The starting design is a nanobody that sits against a helical patch of a putative pyridoxamine 5'-phosphate oxidase domain protein from Helicobacter. Structures and outcomes here are all computed by a predictive model, and none is measured.

Target sequence: MDAKIKNFVSSNHLLALSVLDNQQEIYTASCYYAFCEKYISLVFKSMQDCKHIQFAKCNPKVGVIIAEDSKKLHLIKGLQIKASFRESLENERALYYKRFPYALLGNGEVFTLDILWAKYTDNTLLMEKKLIYQRNL

Starting nanobody: EVQLQESGGGLVQAGGSLRLSCAASGSISDDAIMGWYRQAPGKQREVVAVIADEDEEYYVDSVKGRFTISRDNAKNTVYLQMNSLKPEDTAVYYCNVMDLSGDGTDEWGKGTLVTVSS

Backbone model:
């Protein structure tokens, strides 16, 4: 993964998740996340009974957006992601809570999105404004 | 491998105090999250207090102002000072360590029983 993509994903904390429901319609939720460089994955917390968790368990192919919320449009950076949903490993749980220790006071579980493909757009770059990541299988 | 050993539990009357200790064997990083959890009979395990990087302390609302978490990095030990104890505080208290160093760890102690009589 290109260092510019790693820096962007590591410096942000909020993602928008899109999943398919049982009727093949789009369902969307927002989640706070931590980036796991070891597995090239996004780790987030939700309740087990949330709709986006139930739907992602049934259809693990999901979409993700990470974007800056800024009025300075010429400085906007964003990441479009195709990911696969799974249960988190023990070290991914620890990574999430190291990022968000306060979250230990709340209920819920930690889950993981494996990044399969990503397109990074950076309006601050003069020449090449888009970078692609593709996971090697 | 990290192993955790709790001590300091026992029987105390309401309004009393106890100090719990949890000694960790093995290597723990300075930025590990250490914490205390409790499980009352017939209930799920719940968080009580955690101490994170730079000794930031977090407490569940039911124990704020009564309980204090602290740690001694030289002894690899975390403490829970429990004051103004109530019968509702009766539970088995568990120590936990979350550490990212090496392969990552999420380790639990065996627990120590605290009984608060009315």
């Amino acid at each position: 993964m290109d260092a510019k993509i790693k820096n962007f994903v590591s410096s942000n904390h909020l993602l928008a998740l899109s999943v398919l429901d049982n009727q093949q319609e789009i369902y969307t939720a927002s989640c706070y996340y931590a980036f796991c460089e070891k597995y090239i994955s996004l780790v987030f917390k939700s309740m087990q009974d949330c709709k986006h968790i139930q739907f992602a368990k049934c259809n693990p192919k999901v979409g993700v957006i990470i974007a800056e919320d800024s009025k300075k449009l010429h400085l906007i950076k964003g990441l479009q992601i195709k990911a696969s949903f799974r249960e988190s490993l023990e070290n991914e749980r620890a990574l999430y809570y190291k990022r968000f220790p306060y979250a230990l006071l709340g209920n819920g579980e930690v889950f993981t999105l494996d990044i399969l493909w990503a397109k990074y757009t950076d309006n601050t770059l003069l020449m090449e404004k888009k970078l692609i990541y593709q996971r090697n299988l | 491998e990290v192993q955790l050993q709790e001590s300091g539990g026992g029987l105390v009357q309401a309004g009393g105090s106890l100090r719990l200790s949890c000694a960790a064997s093995g290597s723990i990083s300075d930025d590990a999250i250490m914490g205390w959890y409790r499980q009352a009979p017939g209930k799920q395990r719940e968080v009580v207090a955690v101490i994170a990087d730079e000794d930031e302390e977090y407490y569940v609302d039911s124990v704020k102002g009564r309980f204090t978490i602290s740690r001694d990095n030289a002894k690899n030990t975390v403490y829970l000072q429990m004051n103004s104890l109530k019968p509702e505080d009766t539970a088995v208290y568990y120590c936990n360590v979350m550490d990212l160093s090496g392969d990552g760890t999420d380790e639990w102690g065996k627990g120590t029983l605290v009984t608060v009589s009315s």

Numbering is sequential along each chain, not by an antibody scheme. The binder's Ile33, Val47, Val50, Ala52, Tyr58 and Met98 cover a hydrophobic surface formed by the target's Tyr97, Pro101, Tyr102, Leu104 and Leu105. CDR3 reaches toward the target's Glu90, while Asp31 of CDR1 forms a salt bridge with the target's Lys98. Mutations always refer to the binder, and the baseline is the best design so far.

## Design 1

In p.Ile33Thr/p.Thr105Ile, the CDR1 isoleucine being replaced rests on target Tyr97, while the CDR3 threonine has no steady partner. The predicted affinity is compromised. The model cannot place the variant reliably; a smaller, polar residue at 33 may cover the aromatic ring less well.

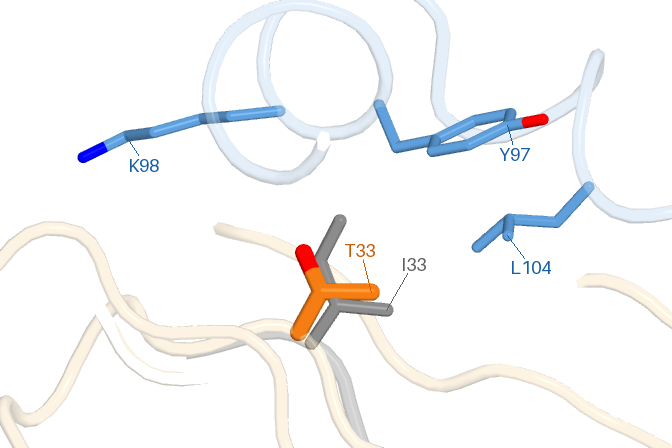
Close-up of p.Ile33Thr with target Tyr97, Lys98 and Leu104, showing the old side chain in gray, the new one in orange and target residues in blue. Here and below, any dashes link polar atoms that lie close in one sampled model; the text follows the consensus of the predictions, so the two can differ.

## Design 2

With p.Ile33Phe/p.Tyr59Asn/p.Asp106Asn, the binder changes its contact with target Tyr97, a tyrosine grazing target Leu105, and an aspartate that pairs with target Arg93 but lies near the like-charged Glu90. From what the model says, this likely diminishes binding. The pose is uncertain. Phenylalanine may fit poorly at 33, though the three effects cannot be separated.

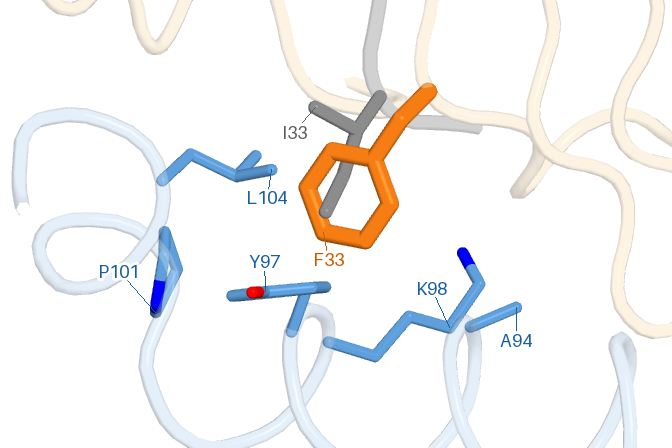
Close-up of p.Ile33Phe with target Ala94, Tyr97, Lys98, Pro101 and Leu104.

## Design 3

The pair p.Ile33Gly/p.Val50Pro replaces residues lying against target Tyr97 and Leu104, respectively. Set against the baseline, the variant is predicted to be a far weaker binder. No dependable pose emerges. Glycine removes a hydrophobic side chain, and proline may distort the strand at the start of CDR2.

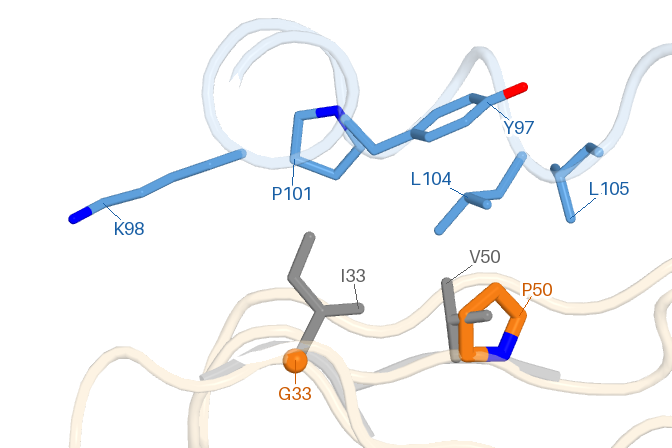
Close-up of p.Ile33Gly/p.Val50Pro, laid onto the earlier design's pose, with target Tyr97, Lys98, Pro101, Leu104 and Leu105.

## Design 4

Before p.Val50Arg/p.Tyr58Met/p.Gly104Leu, the valine meets target Leu104, the tyrosine spans target Pro101, Tyr102 and Leu105, and the glycine brushes target Asn91. With these mutations, the binder is expected to underperform the baseline badly. Its placement is unresolved, but introducing a charge and removing a broad ring plausibly spoils the hydrophobic fit.

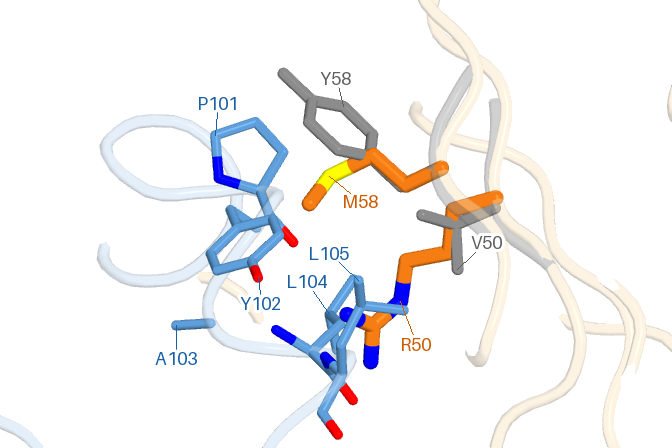
Close-up of p.Val50Arg/p.Tyr58Met, laid onto the earlier design's pose, with target Pro101, Tyr102, Ala103, Leu104 and Leu105.

## Design 5

The mutation p.Leu100Thr replaces a CDR3 leucine nestled against target Ala94, Leu95 and Lys98. The predicted affinity improves, and this becomes the baseline. Threonine keeps all three contacts and adds a hydrogen bond to Lys98, suggesting that this site rewards a compact side chain with a polar partner for the lysine.

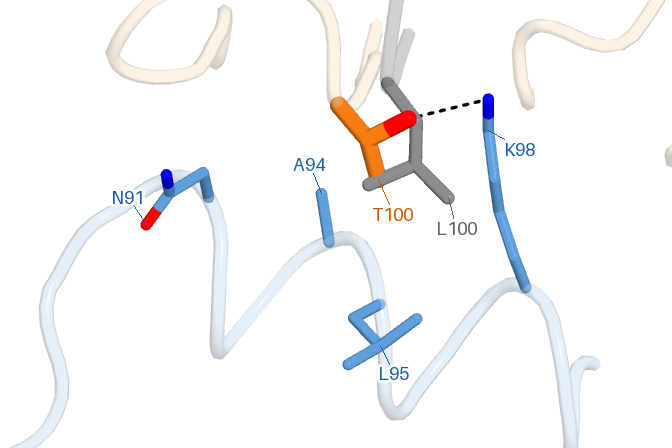
Close-up of p.Leu100Thr with target Asn91, Ala94, Leu95 and Lys98.

## Design 6

In p.Ala52Tyr/p.Thr100Asp/p.Asp103Lys, the original alanine touches target Pro101, the threonine hydrogen-bonds to target Lys98, and the aspartate skims target Lys38, Glu90 and Asn91. The model indicates that binding likely falls sharply. It offers no trustworthy pose. Tyrosine could crowd Pro101, and the new lysine could repel Lys38.

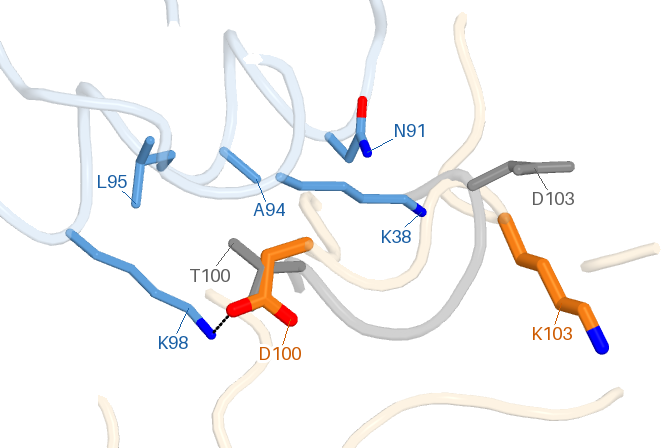
Close-up of p.Thr100Asp/p.Asp103Lys with target Lys38, Asn91, Ala94, Leu95 and Lys98.

## Design 7

The set p.Met98Lys/p.Thr100Leu/p.Gly102Ser alters a methionine against target Ala94 and Tyr97, the threonine bonded to target Lys98, and a glycine whose backbone bonds to target Lys38. This variant is a much weaker predicted binder than the baseline, with no settled pose. Restoring leucine undoes the earlier gain, and a charge at binder position 98 probably suits its hydrophobic surroundings poorly.

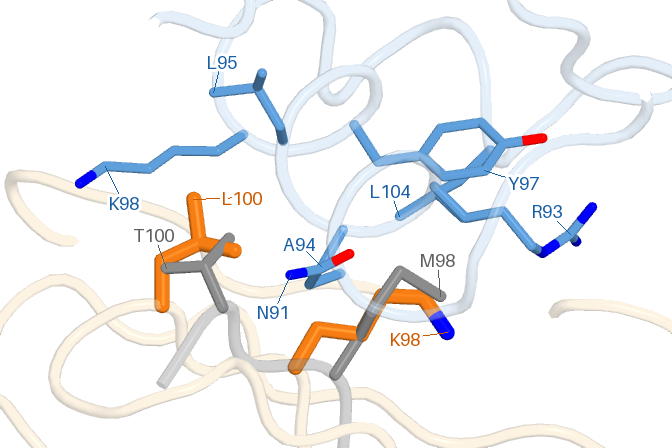
Close-up of p.Met98Lys/p.Thr100Leu with target Asn91, Arg93, Ala94, Leu95, Tyr97, Lys98 and Leu104.

## Design 8

With p.Asp99Trp/p.Thr100Tyr/p.Asp103Arg, the binder replaces a salt bridge and a hydrogen bond to target Lys98, plus the aspartate near target Lys38. It is expected to underperform the baseline. Trp99 only grazes target Ala94, Tyr100 lies against Lys98 alone, and Arg103 finds no steady partner. Binder Asp31 also loses its salt bridge. Stripping Lys98 of polar partners likely outweighs a new backbone hydrogen bond between binder Thr105 and target Glu90.

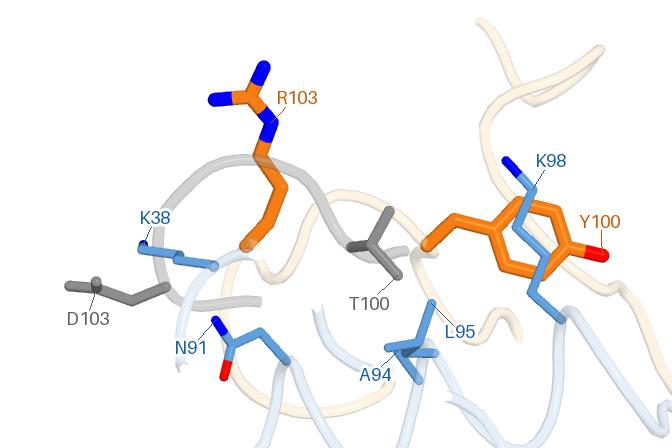
Close-up of p.Thr100Tyr/p.Asp103Arg with target Lys38, Asn91, Ala94, Leu95 and Lys98.

## Design 9

The pair p.Glu54Gly/p.Thr100Asp changes a CDR2 glutamate with no steady contact and the threonine against target Ala94, Leu95 and Lys98. The computed affinity improves, and both mutations enter the baseline. Asp100 keeps those contacts, reaches target Asn91 and forms a salt bridge with Lys98, while Gly54 stays out of contact. The charge pair is the likelier cause, though it is not isolated. This suggests that Design 6 suffered from its other mutations.

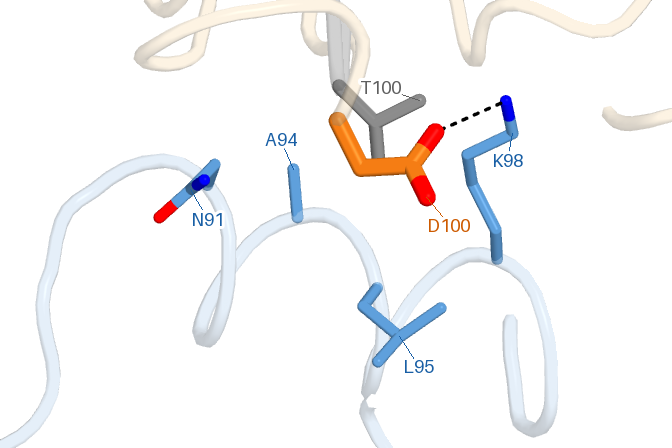
Close-up of p.Thr100Asp with target Asn91, Ala94, Leu95 and Lys98.

## Design 10

Before p.Met98Leu/p.Gly102Asp, the methionine touches target Ala94 and Tyr97, and the glycine backbone bonds to target Lys38 and Asn91. According to the model, the pair likely has little effect on binding, so the baseline stands. Leu98 retains only Tyr97. Asp102 keeps both hydrogen bonds, presumably because they do not need a side chain.

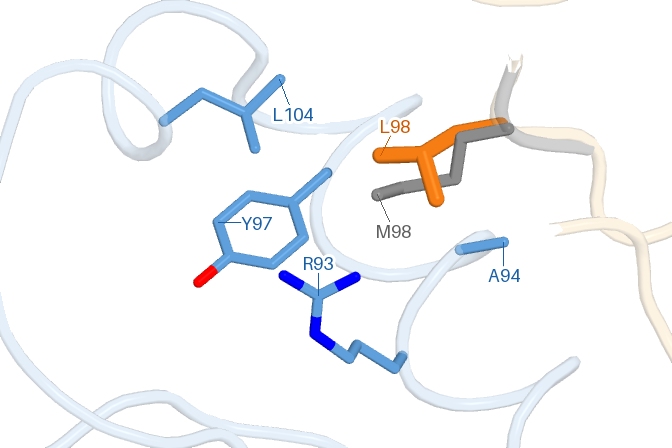
Close-up of p.Met98Leu with target Arg93, Ala94, Tyr97 and Leu104.

## Design 11

The mutation p.Thr105Val replaces a threonine in glancing contact with target Glu90. The variant is predicted to be about equivalent to the baseline and is not kept. Similarly shaped valine makes the same faint contact, so the hydroxyl appears dispensable.

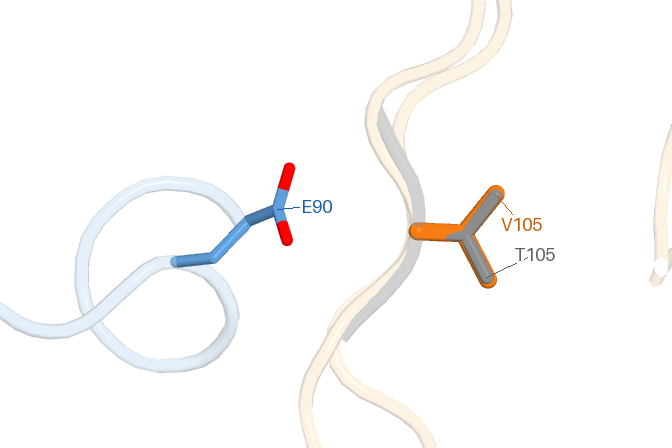
Close-up of p.Thr105Val with target Glu90.

## Design 12

In p.Gly102Asp/p.Asp106Asn, the original glycine bonds to target Lys38 and Asn91, and the aspartate lies against target Glu90 with a backbone hydrogen bond. The binder is expected to track the baseline closely, and neither mutation is retained. Asp102 preserves the backbone bonds, and Asn106 touches and hydrogen-bonds to Glu90, so the interface seems little changed.

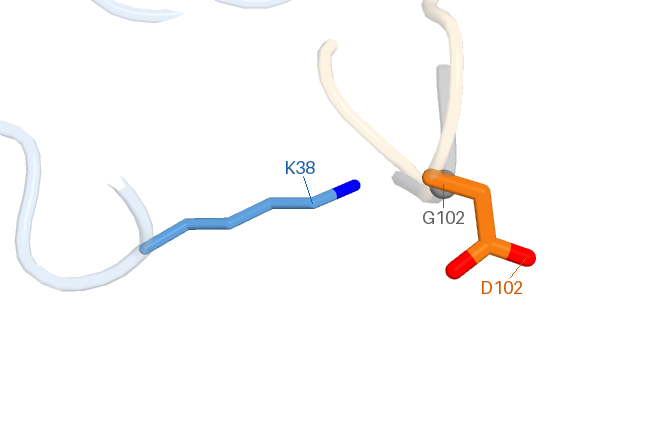
Close-up of p.Gly102Asp with target Lys38.

## Design 13

The set p.Asp31Asn/p.Asp103Ile/p.Thr105Val replaces aspartates salt-bridged to target Lys98 and Lys38, respectively, and the threonine near target Glu90. The predicted affinity is essentially unaltered, as is the baseline. Asn31 hydrogen-bonds to Lys98, Ile103 bonds backbone to backbone with target Asn91, and Val105 still grazes Glu90, which binder Asp106 now approaches with like charge. The new hydrogen bonds may offset the lost salt bridges.

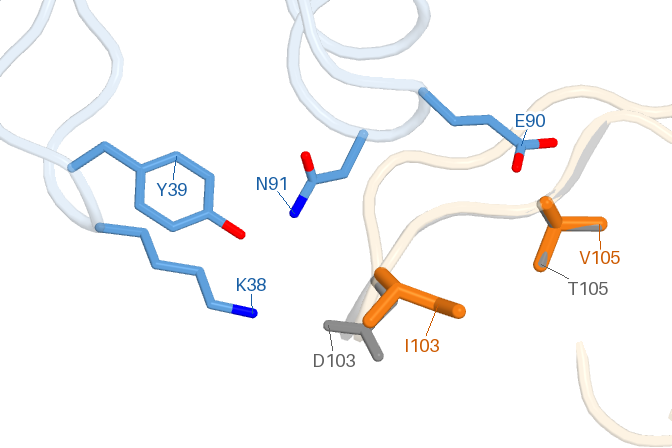
Close-up of p.Asp103Ile/p.Thr105Val with target Lys38, Tyr39, Glu90 and Asn91.

## Design 14

The mutation p.Ser29Trp enlarges a CDR1 residue that just reaches target Lys98. The model suggests no real effect on binding, and serine stays. Tryptophan makes no steady contact, probably because this position lies at the rim of the interface.

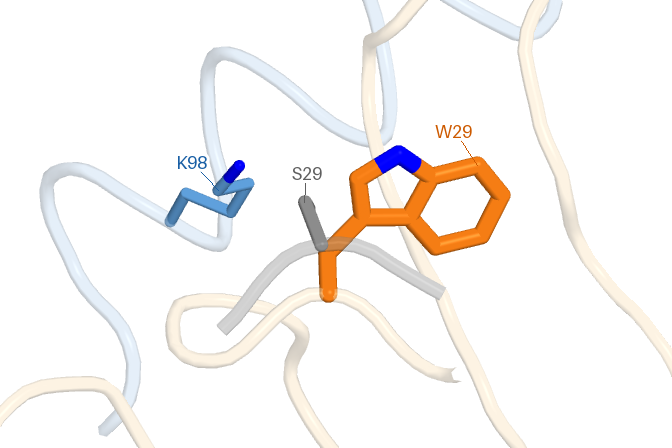
Close-up of p.Ser29Trp with target Lys98.

## Design 15

With p.Met34Arg/p.Met98Leu/p.Asp106Asn, the binder changes a CDR1 methionine without steady contacts, the methionine against target Ala94 and Tyr97, and the aspartate beside target Glu90. The variant is a stronger predicted binder and becomes the baseline. Leu98 keeps both contacts, Asn106 hydrogen-bonds to Glu90, and Arg34 has no steady partner. Removing a negative charge beside Glu90 could help, but the mutations at 98 and 106 each brought no gain alongside p.Gly102Asp. The contacts do not settle the cause.

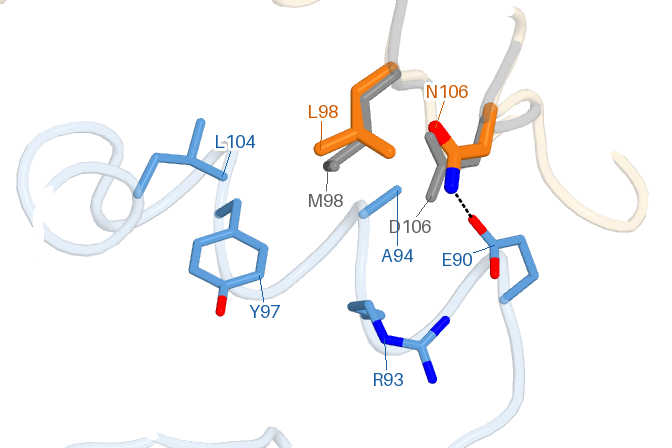
Close-up of p.Met98Leu/p.Asp106Asn with target Glu90, Arg93, Ala94, Tyr97 and Leu104.

## Design 16

The pair p.Ile33Gln/p.Asp99Gln replaces an isoleucine now touching target Tyr97, Lys98 and Leu104, and an aspartate salt-bridged to Lys98. The binder is expected to fall far short of the baseline. Gln33 shifts to target Lys98 and Pro101, and Gln99 only brushes the lysine. Binder Asp31 trades its packing and salt bridge for a backbone bond to Lys98, binder Leu98 moves from Tyr97 to Lys98, and binder Val47 gains target Leu104. Uncovering Tyr97 while losing two salt bridges probably explains the drop.

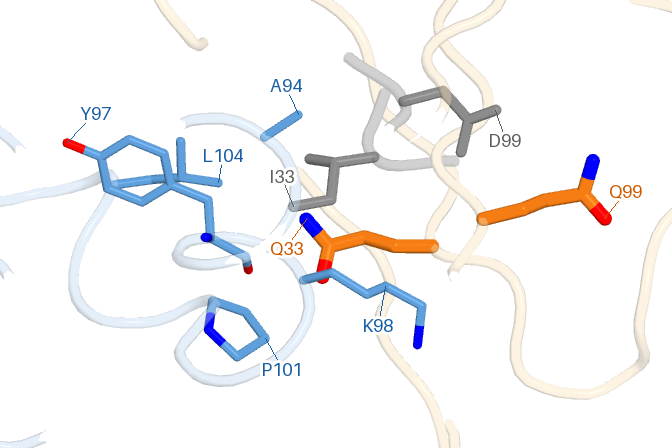
Close-up of p.Ile33Gln/p.Asp99Gln with target Ala94, Tyr97, Lys98, Pro101 and Leu104.

## What the target wants

The best overall is Design 15, carrying p.Met34Arg/p.Glu54Gly/p.Met98Leu/p.Leu100Asp/p.Asp106Asn. Its interface is modelled confidently, and its predicted binding is far better than that of the start.

Final nanobody: EVQLQESGGGLVQAGGSLRLSCAASGSISDDAIRGWYRQAPGKQREVVAVIADGDEEYYVDSVKGRFTISRDNAKNTVYLQMNSLKPEDTAVYYCNVLDDSGDGTNEWGKGTLVTVSS

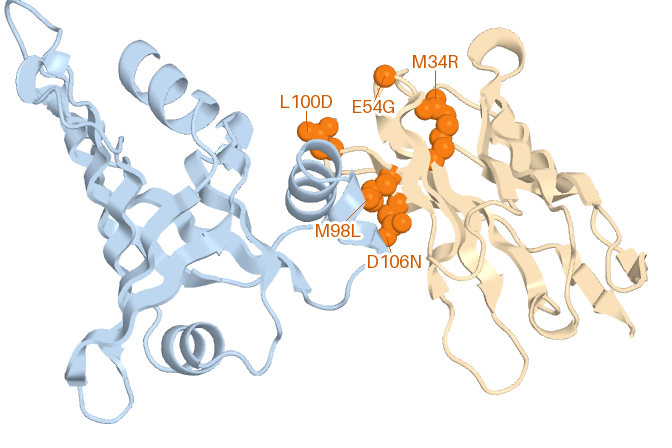
The whole final complex, with the target in pale blue, the binder in pale orange and side chains that differ from the start as orange spheres.

The predictions favor acidic partners around target Lys98, supplied by binder Asp31, Asp99 and Asp100. Position 100 does best with a compact polar or acidic side chain, while 31 appears to tolerate asparagine. They also favor hydrophobic cover from target Tyr97 to Leu105, provided by binder Ile33, Val47, Val50, Ala52, Tyr58 and leucine or methionine at 98. At the edge, the binder's backbone at 102 bonds to target Lys38 and Asn91, Asp103 pairs with Lys38, and Asn106 suits target Glu90.

The predictions argue against replacing binder Ile33, Val50 or Asp99, adding bulk at 52 or 100, and placing positive charge at 98 or 103, although each of these was tried only alongside other mutations.